# A nanobody against an alphaproteobacterial transcriptional regulator

The starting design is a nanobody whose CDR loops rest on a largely helical face of a transcriptional regulator from Alphaproteobacteria. All structures and effects here come from computer prediction, and none has been confirmed by experiment.

Target: MAAHAFEMGASFFGEPQSSFLSARRVCELLGVTQAELAKLIGVARNTLTARSGARKVDAALSPVVRILAMASEMAGNENRAAIWFKHQPIPGWAGKTAYDLVGEGKADKVLAYLEAVRSGVYA

Starting nanobody: QVQLQESGGGLVQAGGSLRLSCAASGTIARYSITGWYRQAPGKQREWVAGILTSGAIQYADFVKGRFTISRDNAKNTVFLQMNSLKPEDTAVYYCNRQAIFDLDGPSPWGKGTQVTVSS

Predicted complex (target, then binder):
């Protein structure tokens, strides 16, 4: 668990010396542009790259990172989790994916779904 | 590959009950969902209820406690108990299973089981 969580954490952070979440790494994993990521997490495009926006970006990106980390652990690999995140409809949400729900401000519903999948307990 | 077979449909009067069965054979993924869906004439197929391998259950809003999904792991069977049936519940009912993270896609749709609710 710790080694797996460390690998997933490293995947979602920038350079090894940094503890900040990496928008660039998330874009790479999901195959989206910075403009698309900004729209997904509800920040201005310039805020993603601005040094002064780092805290706002970390806060807005955290739910996405949590979803991807949890899904990666459960799926056993980051690429499966990314494909699921972007392309797999979640039952009960009218064909919407995790990507769609996060874009609607419903990341908490995606996390609750993943917890139900893993353990049978809704948060 | 999972193979699914629906059964238990029929003709029933409004207010009546039916119990649908979804018998599965083959290997079940660690994280999967088995869902019931229905398709009325001229309408698109819609999700009714789902049960995850963890045991967690979800229902569509229109169910309103009238339907109950359950399973028998020993027989690898998922059930849909339908009570207080209304004419608008008339549809072909399908079950389907999908691995959550294995993107080979859901199982193929079967023939379904017809539920007809007369007034």
């Amino acid at each position: 668990m710790a080694a797996h969580a460390f690998e997933m954490g490293a995947s979602f952070f920038g350079e090894p010396q940094s503890s900040f979440l990496s928008a660039r790494r998330v874009c790479e994993l999901l195959g989206v542009t910075q403009a698309e990521l900004a729209k997904l997490i509800g920040v201005a495009r310039n805020t993603l790259t601005a040094r002064s926006g780092a805290r706002k970006v970390d806060a807005a990106l955290s739910p996405v990172v949590r979803i991807l980390a949890m899904a990666s652990e459960m799926a056993g690999n980051e690429n499966r989790a990314a494909i699921w995140f972007k392309h797999q409809p979640i039952p009960g949400w009218a064909g919407k994916t995790a990507y769609d729900l996060v874009g609607e401000g419903k990341a908490d519903k995606v996390l609750a779904y993943l917890e139900a999948v893993r353990s049978g307990v809704y948060a | 590959q999972v193979q699914l077979q629906e059964s238990g449909g029929g003709l029933v009067q409004a207010g009546g009950s039916l119990r649908l069965s979804c018998a599965a054979s083959g290997t079940i993924a660690r994280y999967s969902i088995t869902g019931w869906y229905r398709q009325a004439p001229g309408k698109q197929r819609e999700w009714v209820a789902g049960i995850l391998t963890s045991g967690a259950i979800q229902y569509a809003d229109f169910v309103k406690g009238r339907f109950t999904i359950s399973r028998d792991n020993a027989k690898n069977t998922v059930f849909l108990q339908m009570n207080s049936l209304k004419p608008e519940d008339t549809a072909v009912y399908y079950c389907n299973r999908q691995a959550i993270f294995d993107l080979d896609g859901p199982s193929p749709w079967g023939k379904g089981t017809q539920v007809t609710v007369s007034s």

Numbering is sequential along each chain, not an antibody scheme. In the nanobody's CDR3, Phe101 sits among target Ala71, Met74, Ala75, Trp84 and Leu114, while Leu103 touches target Ile83. CDR1 lays Tyr31 on target Met74 and Val117, CDR2 runs along target Ala116 to Tyr122, and framework Trp47 covers the target's loop at Pro91 and Gly92.

Each round makes substitutions in the template, meaning the best design so far, and is compared with it.

## CDR1 and the Pro91 loop

In round 1, Ile33 to Glu improves predicted binding. Both side chains lie against target Pro91, and the binder's Phe101 gains a backbone hydrogen bond to target Gln88. Proline offers glutamate no charge to pair with, so the benefit may be indirect. Glu33 joins the template.

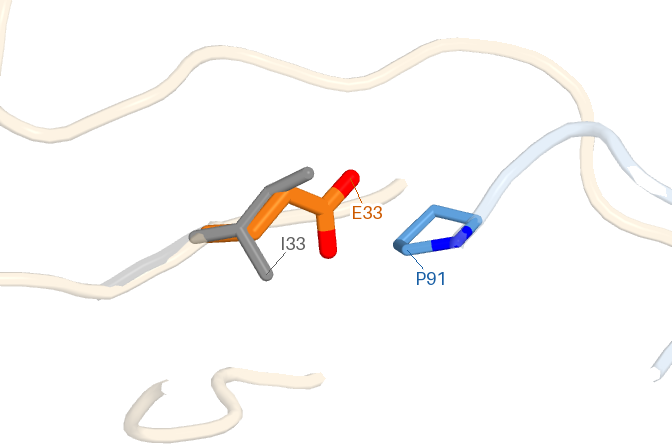
Ile33 to Glu beside target Pro91, with the old side chain gray, the new one orange and target residues blue. Only one of the repeated predictions is pictured each time, with dashes for its possible hydrogen bonds; the text follows the consensus of the predictions, so the two can differ.

## CDR3 and the helical face

Round 2 changes Phe101 to Tyr, and this form performs far worse than the template in the prediction. Phenylalanine nestles among mostly nonpolar target side chains, whereas the variant finds no reliable placement. The added hydroxyl probably lacks room or a hydrogen-bonding partner there.

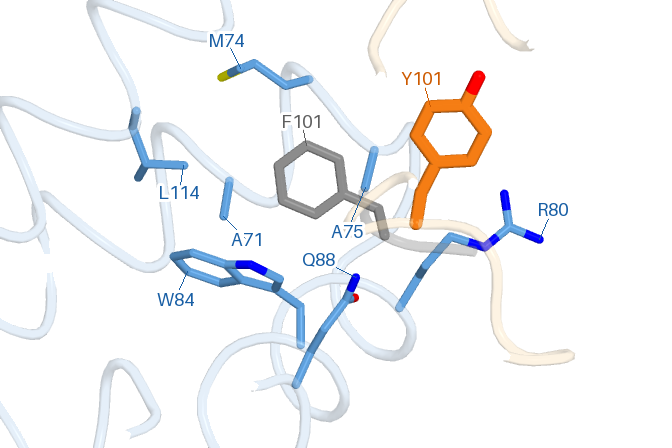
Phe101 to Tyr, overlaid on the earlier pose, near target Met74, Trp84 and Leu114.

With Leu103 to Val in round 3, the binder is predicted to roughly match the template. The shorter side chain still reaches target Ile83, although Phe101 loses a backbone hydrogen bond to target Arg80. Either branched hydrocarbon seems adequate, and the template keeps leucine.

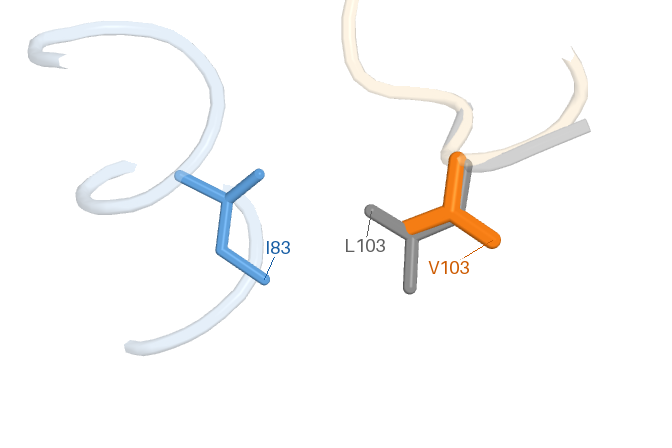
Leu103 to Val beside target Ile83.

## Across the CDR loops

The round 4 sequence, containing Tyr31 to His, Ser54 to Tyr and Leu103 to Ala, is expected to bind much more loosely. No dependable pose emerges. The changes alter the ring on target Met74 and Val117, replace the serine bonded to the backbone of target Ala116, and shorten the side chain on target Ile83. Any of them could be responsible.

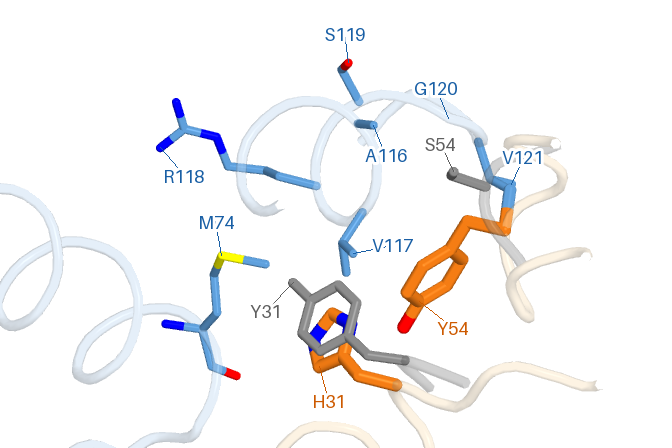
Ser54 to Tyr and Tyr31 to His near target Met74, Ala116 and Val117.

Round 5 combines Gln58 to Leu, Gln98 to Arg and Leu103 to Val, which would seem to leave predicted affinity higher. Position 58 trades a hydrogen bond to target Tyr122 for nonpolar contact with Pro91. Arg98 only grazes target Gln88 and Pro89, where glutamine rested against Gln88, and Val103 touches both Ile83 and Gln88.

Meanwhile, the binder's Glu33 eases off Pro91, and Ala99 and Phe101 lose backbone hydrogen bonds to target Gln88 and Arg80, respectively. This round cannot apportion the credit, and all three substitutions enter the template.

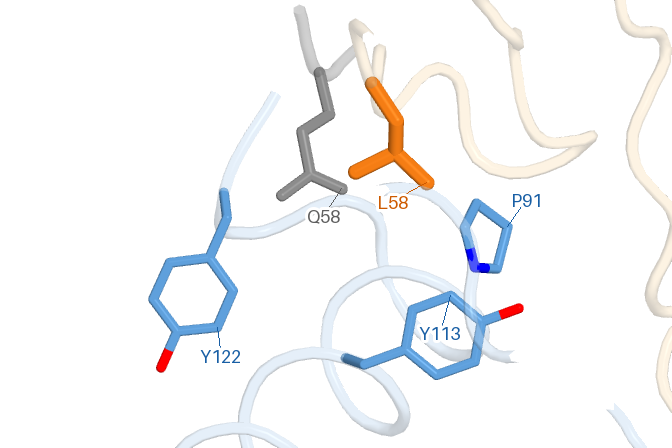
Gln58 to Leu among target Pro91, Tyr113 and Tyr122.

In round 6, Tyr31 to Asn, Ile57 to Leu and Val103 to Leu together greatly weaken predicted binding. Tyrosine spans target Met74, Val117 and Arg118, but the small, polar asparagine keeps only Val117. Position 57 has no lasting contact either way, and Leu103 holds Ile83 but loses Gln88. The binder's Ile100 gains target Tyr113, while Phe101 leaves Arg80. Losing the ring at 31 is a plausible cause, though it is not tested alone.

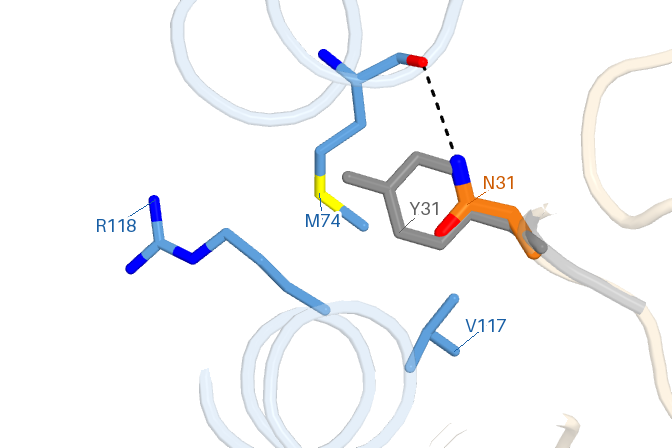
Tyr31 to Asn beside target Met74, Val117 and Arg118.

## CDR3 and its neighbors

Round 7 is Arg98 to Val, a form computed to perform far worse than the template. Arginine brushes target Gln88 and Pro89, and valine brushes only Gln88. Such faint contacts do not explain so large a drop.

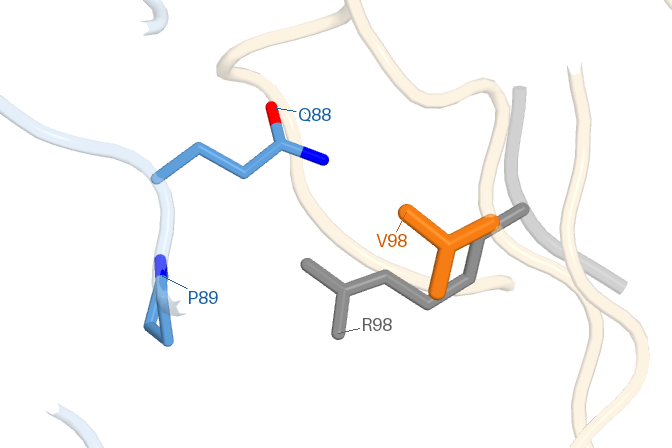
Arg98 to Val near target Gln88 and Pro89.

With Tyr31 to Arg, Tyr59 to Gln and Phe101 to Ile in round 8, the binder is predicted to underperform the template by a wide margin. Its position on the target becomes uncertain. Tyr59 has no stable target contact to lose, so suspicion falls on the two rings removed from around target Met74.

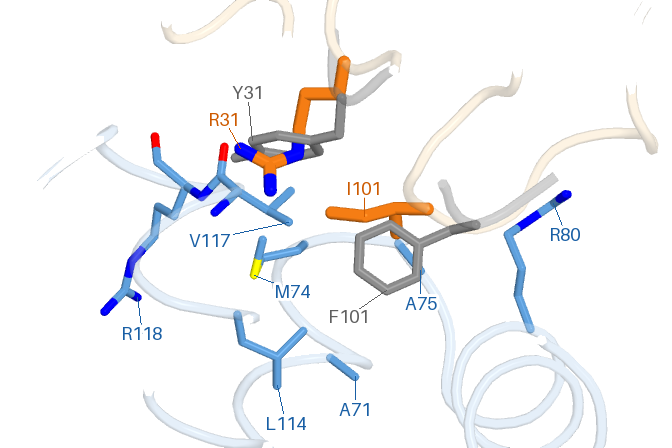
Phe101 to Ile and Tyr31 to Arg, overlaid on the earlier pose, near target Met74, Leu114 and Val117.

The round 9 sequence, carrying Ser54 to Asp, Ile100 to Leu and Phe101 to Val, binds far more loosely in the model. No convincing pose is found. Valine is probably too small to fill the phenylalanine's site, and aspartate puts a charge where serine meets the backbone of target Ala116. Ile100 touches the target only lightly to begin with, but the three effects cannot be separated.

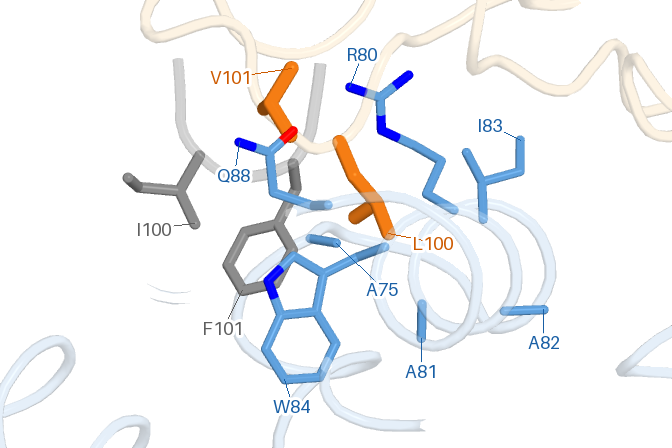
Phe101 to Val and Ile100 to Leu near target Arg80, Ile83 and Trp84.

## The CDR2 and CDR3 margins

In round 10, Gly55 to Phe appears to leave predicted affinity much lower. Neither residue keeps contact with the target, so the contacts give no explanation. Glycine allows backbone angles that other residues resist, and CDR2 may need that freedom.

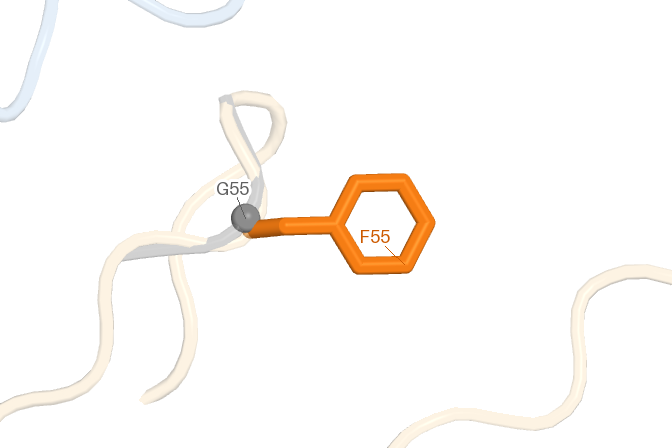
Gly55 to Phe, with no target residue close enough to draw.

Round 11, Arg98 to Gln, weakens predicted binding. Glutamine skims target Gln88 and loses Pro89. The variant falls behind even though Glu33 settles back on target Pro91 and the backbone hydrogen bonds from Ala99 and Phe101 return. This reversal suggests that Arg98 contributes to the round 5 gain. Since it beats both glutamine and valine, its length or charge may matter.

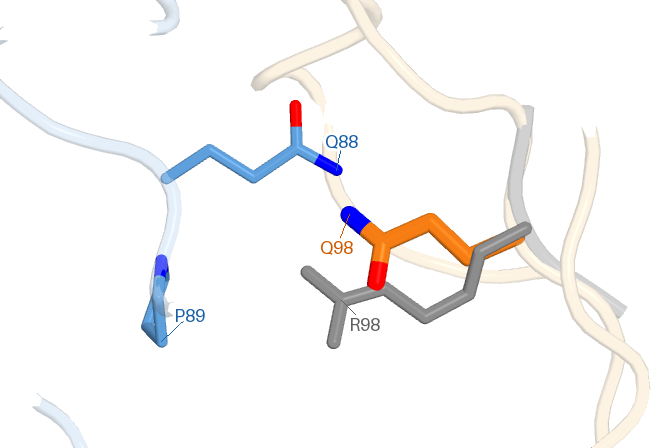
Arg98 to Gln near target Gln88 and Pro89.

Round 12 brings Gly55 to Leu, Leu58 to Phe and Ile100 to Val, and this form is predicted to do worse than the template. Phe58 adds target Tyr113 to its Pro91 contact, Val100 settles on target Val117, and Phe101 loses Arg80. Leu55 stays clear of the target. Losing the glycine may again be costly, though the other substitutions could share the blame.

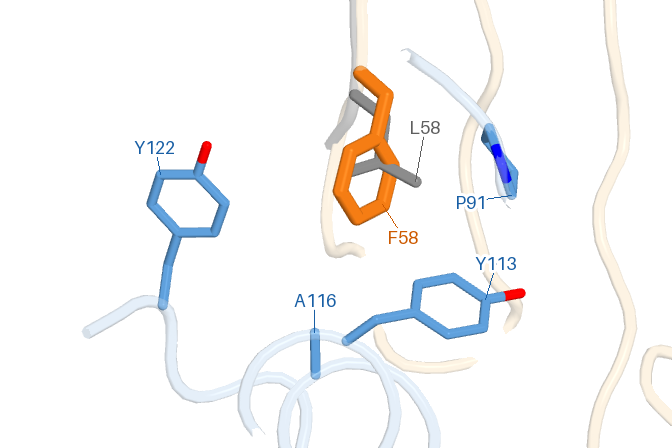
Leu58 to Phe among target Pro91, Tyr113, Ala116 and Tyr122.

## The aromatic contacts

With Tyr31 to Phe in round 13, the binder is expected to be about level with the template. The ring still covers target Met74, Val117 and Arg118, though Phe101 loses touch with Arg80. The hydroxyl therefore looks dispensable. The template retains tyrosine.

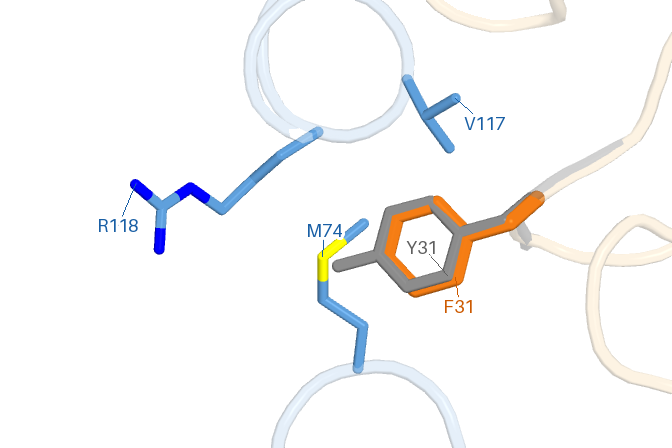
Tyr31 to Phe against target Met74, Val117 and Arg118.

The round 14 sequence, with Leu58 to Pro, Tyr59 to Phe and Phe101 to Tyr, is modelled as binding far more loosely. It has no trustworthy pose. Tyr101 alone has that effect in round 2 and may suffice here, although proline could also distort the strand that presents position 58 to target Pro91.

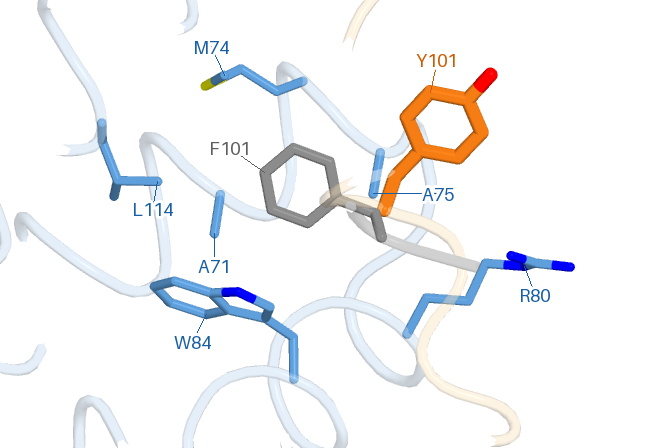
Phe101 to Tyr near target Met74, Trp84 and Leu114.

## Around the rim

Round 15 makes Glu33 to Ile, Ile57 to Leu and Val103 to Leu, which seem to leave predicted affinity about where it is. Ile33 sits more firmly on target Pro91 as Leu58 leaves it, and Leu57 grazes target Tyr122. Leu103 loses target Gln88, the binder's Asp102 gains a backbone hydrogen bond to it, and Phe101 loses Arg80.

The template is unchanged. Both leucine substitutions also appear in round 6, so their tolerance here points toward Asn31 as that round's problem, although position 33 differs too.

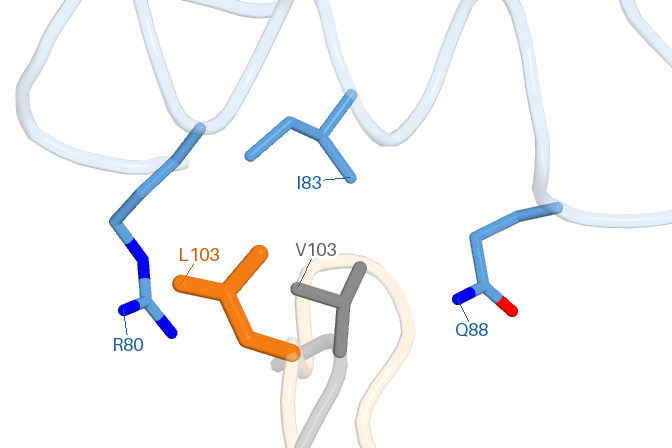
Val103 to Leu near target Arg80, Ile83 and Gln88.

In round 16, Ser54 to Trp weakens predicted binding. Serine hydrogen-bonds to the backbone of target Ala116 and touches Ser119, while tryptophan gives up both to lean on Arg118. This helix end appears to prefer a small hydrogen-bond donor, which also fits the tyrosine and aspartate variants.

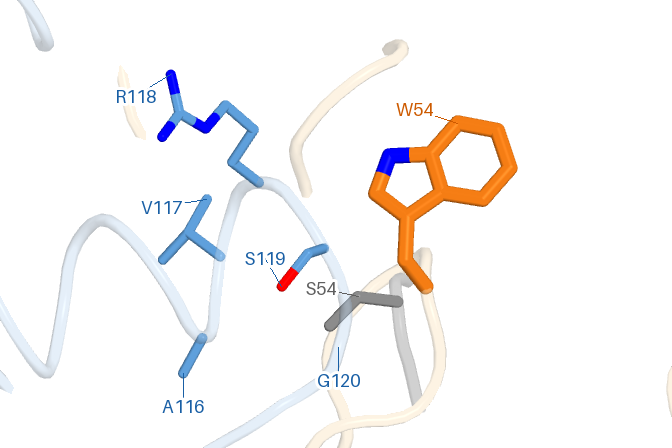
Ser54 to Trp beside target Ala116 to Gly120.

Round 17 combines Tyr31 to Met, Glu33 to Asp and Tyr59 to Trp, giving a form predicted to fall far below the template. The model cannot place it reliably. Methionine removes the flat ring from target Met74 and Val117, but the shorter acid near target Pro91 or the added bulk at 59 could also matter.

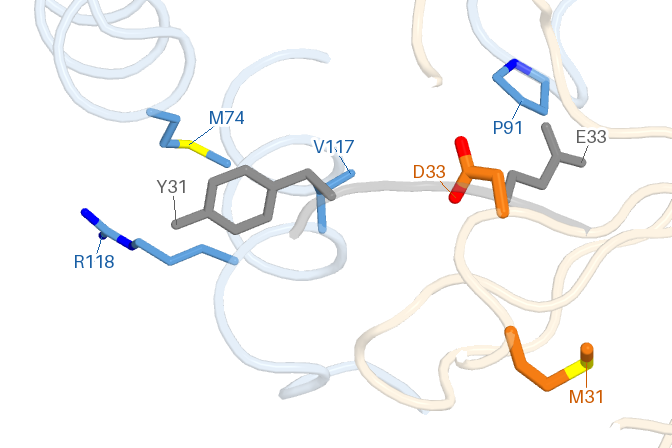
Tyr31 to Met and Glu33 to Asp, overlaid on the earlier pose, near target Met74, Pro91 and Val117.

## The whole interface

The best design is the round 5 template, carrying Glu33, Leu58, Arg98 and Val103. It is predicted to bind far better than the start, with moderate confidence in the modelled interface.

Final nanobody: QVQLQESGGGLVQAGGSLRLSCAASGTIARYSETGWYRQAPGKQREWVAGILTSGAILYADFVKGRFTISRDNAKNTVFLQMNSLKPEDTAVYYCNRRAIFDVDGPSPWGKGTQVTVSS

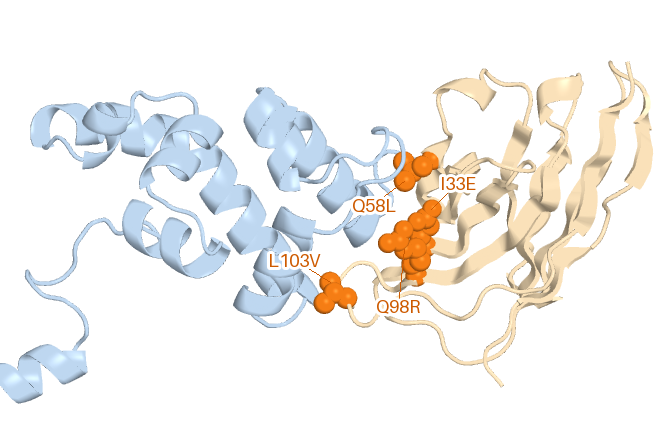
The final complex, with the target pale blue, the binder pale orange and side chains that differ from the start as orange spheres.

The predictions favor phenylalanine at binder position 101, set among target Ala71, Met74, Ala75, Trp84 and Leu114, and tyrosine or phenylalanine at 31, across target Met74, Val117 and Arg118. They also favor serine at 54 to bond with the target's Ala116 backbone, along with arginine at 98 and glycine at 55, whose value the contacts leave unexplained. Valine or leucine at 103 suits target Ile83. The best design covers target Pro91 with Trp47 and Leu58, and target Ala116 with Leu52 and Ala56, though only 58 is varied among these. Glutamate at 33 helps early on but looks replaceable later.

The predictions argue against a hydroxyl on the ring at 101, bulk at 54 or 55, and valine or glutamine at 98. Giving up the six-membered ring at 31 or 101 also looks risky, though that evidence comes only from combined substitutions.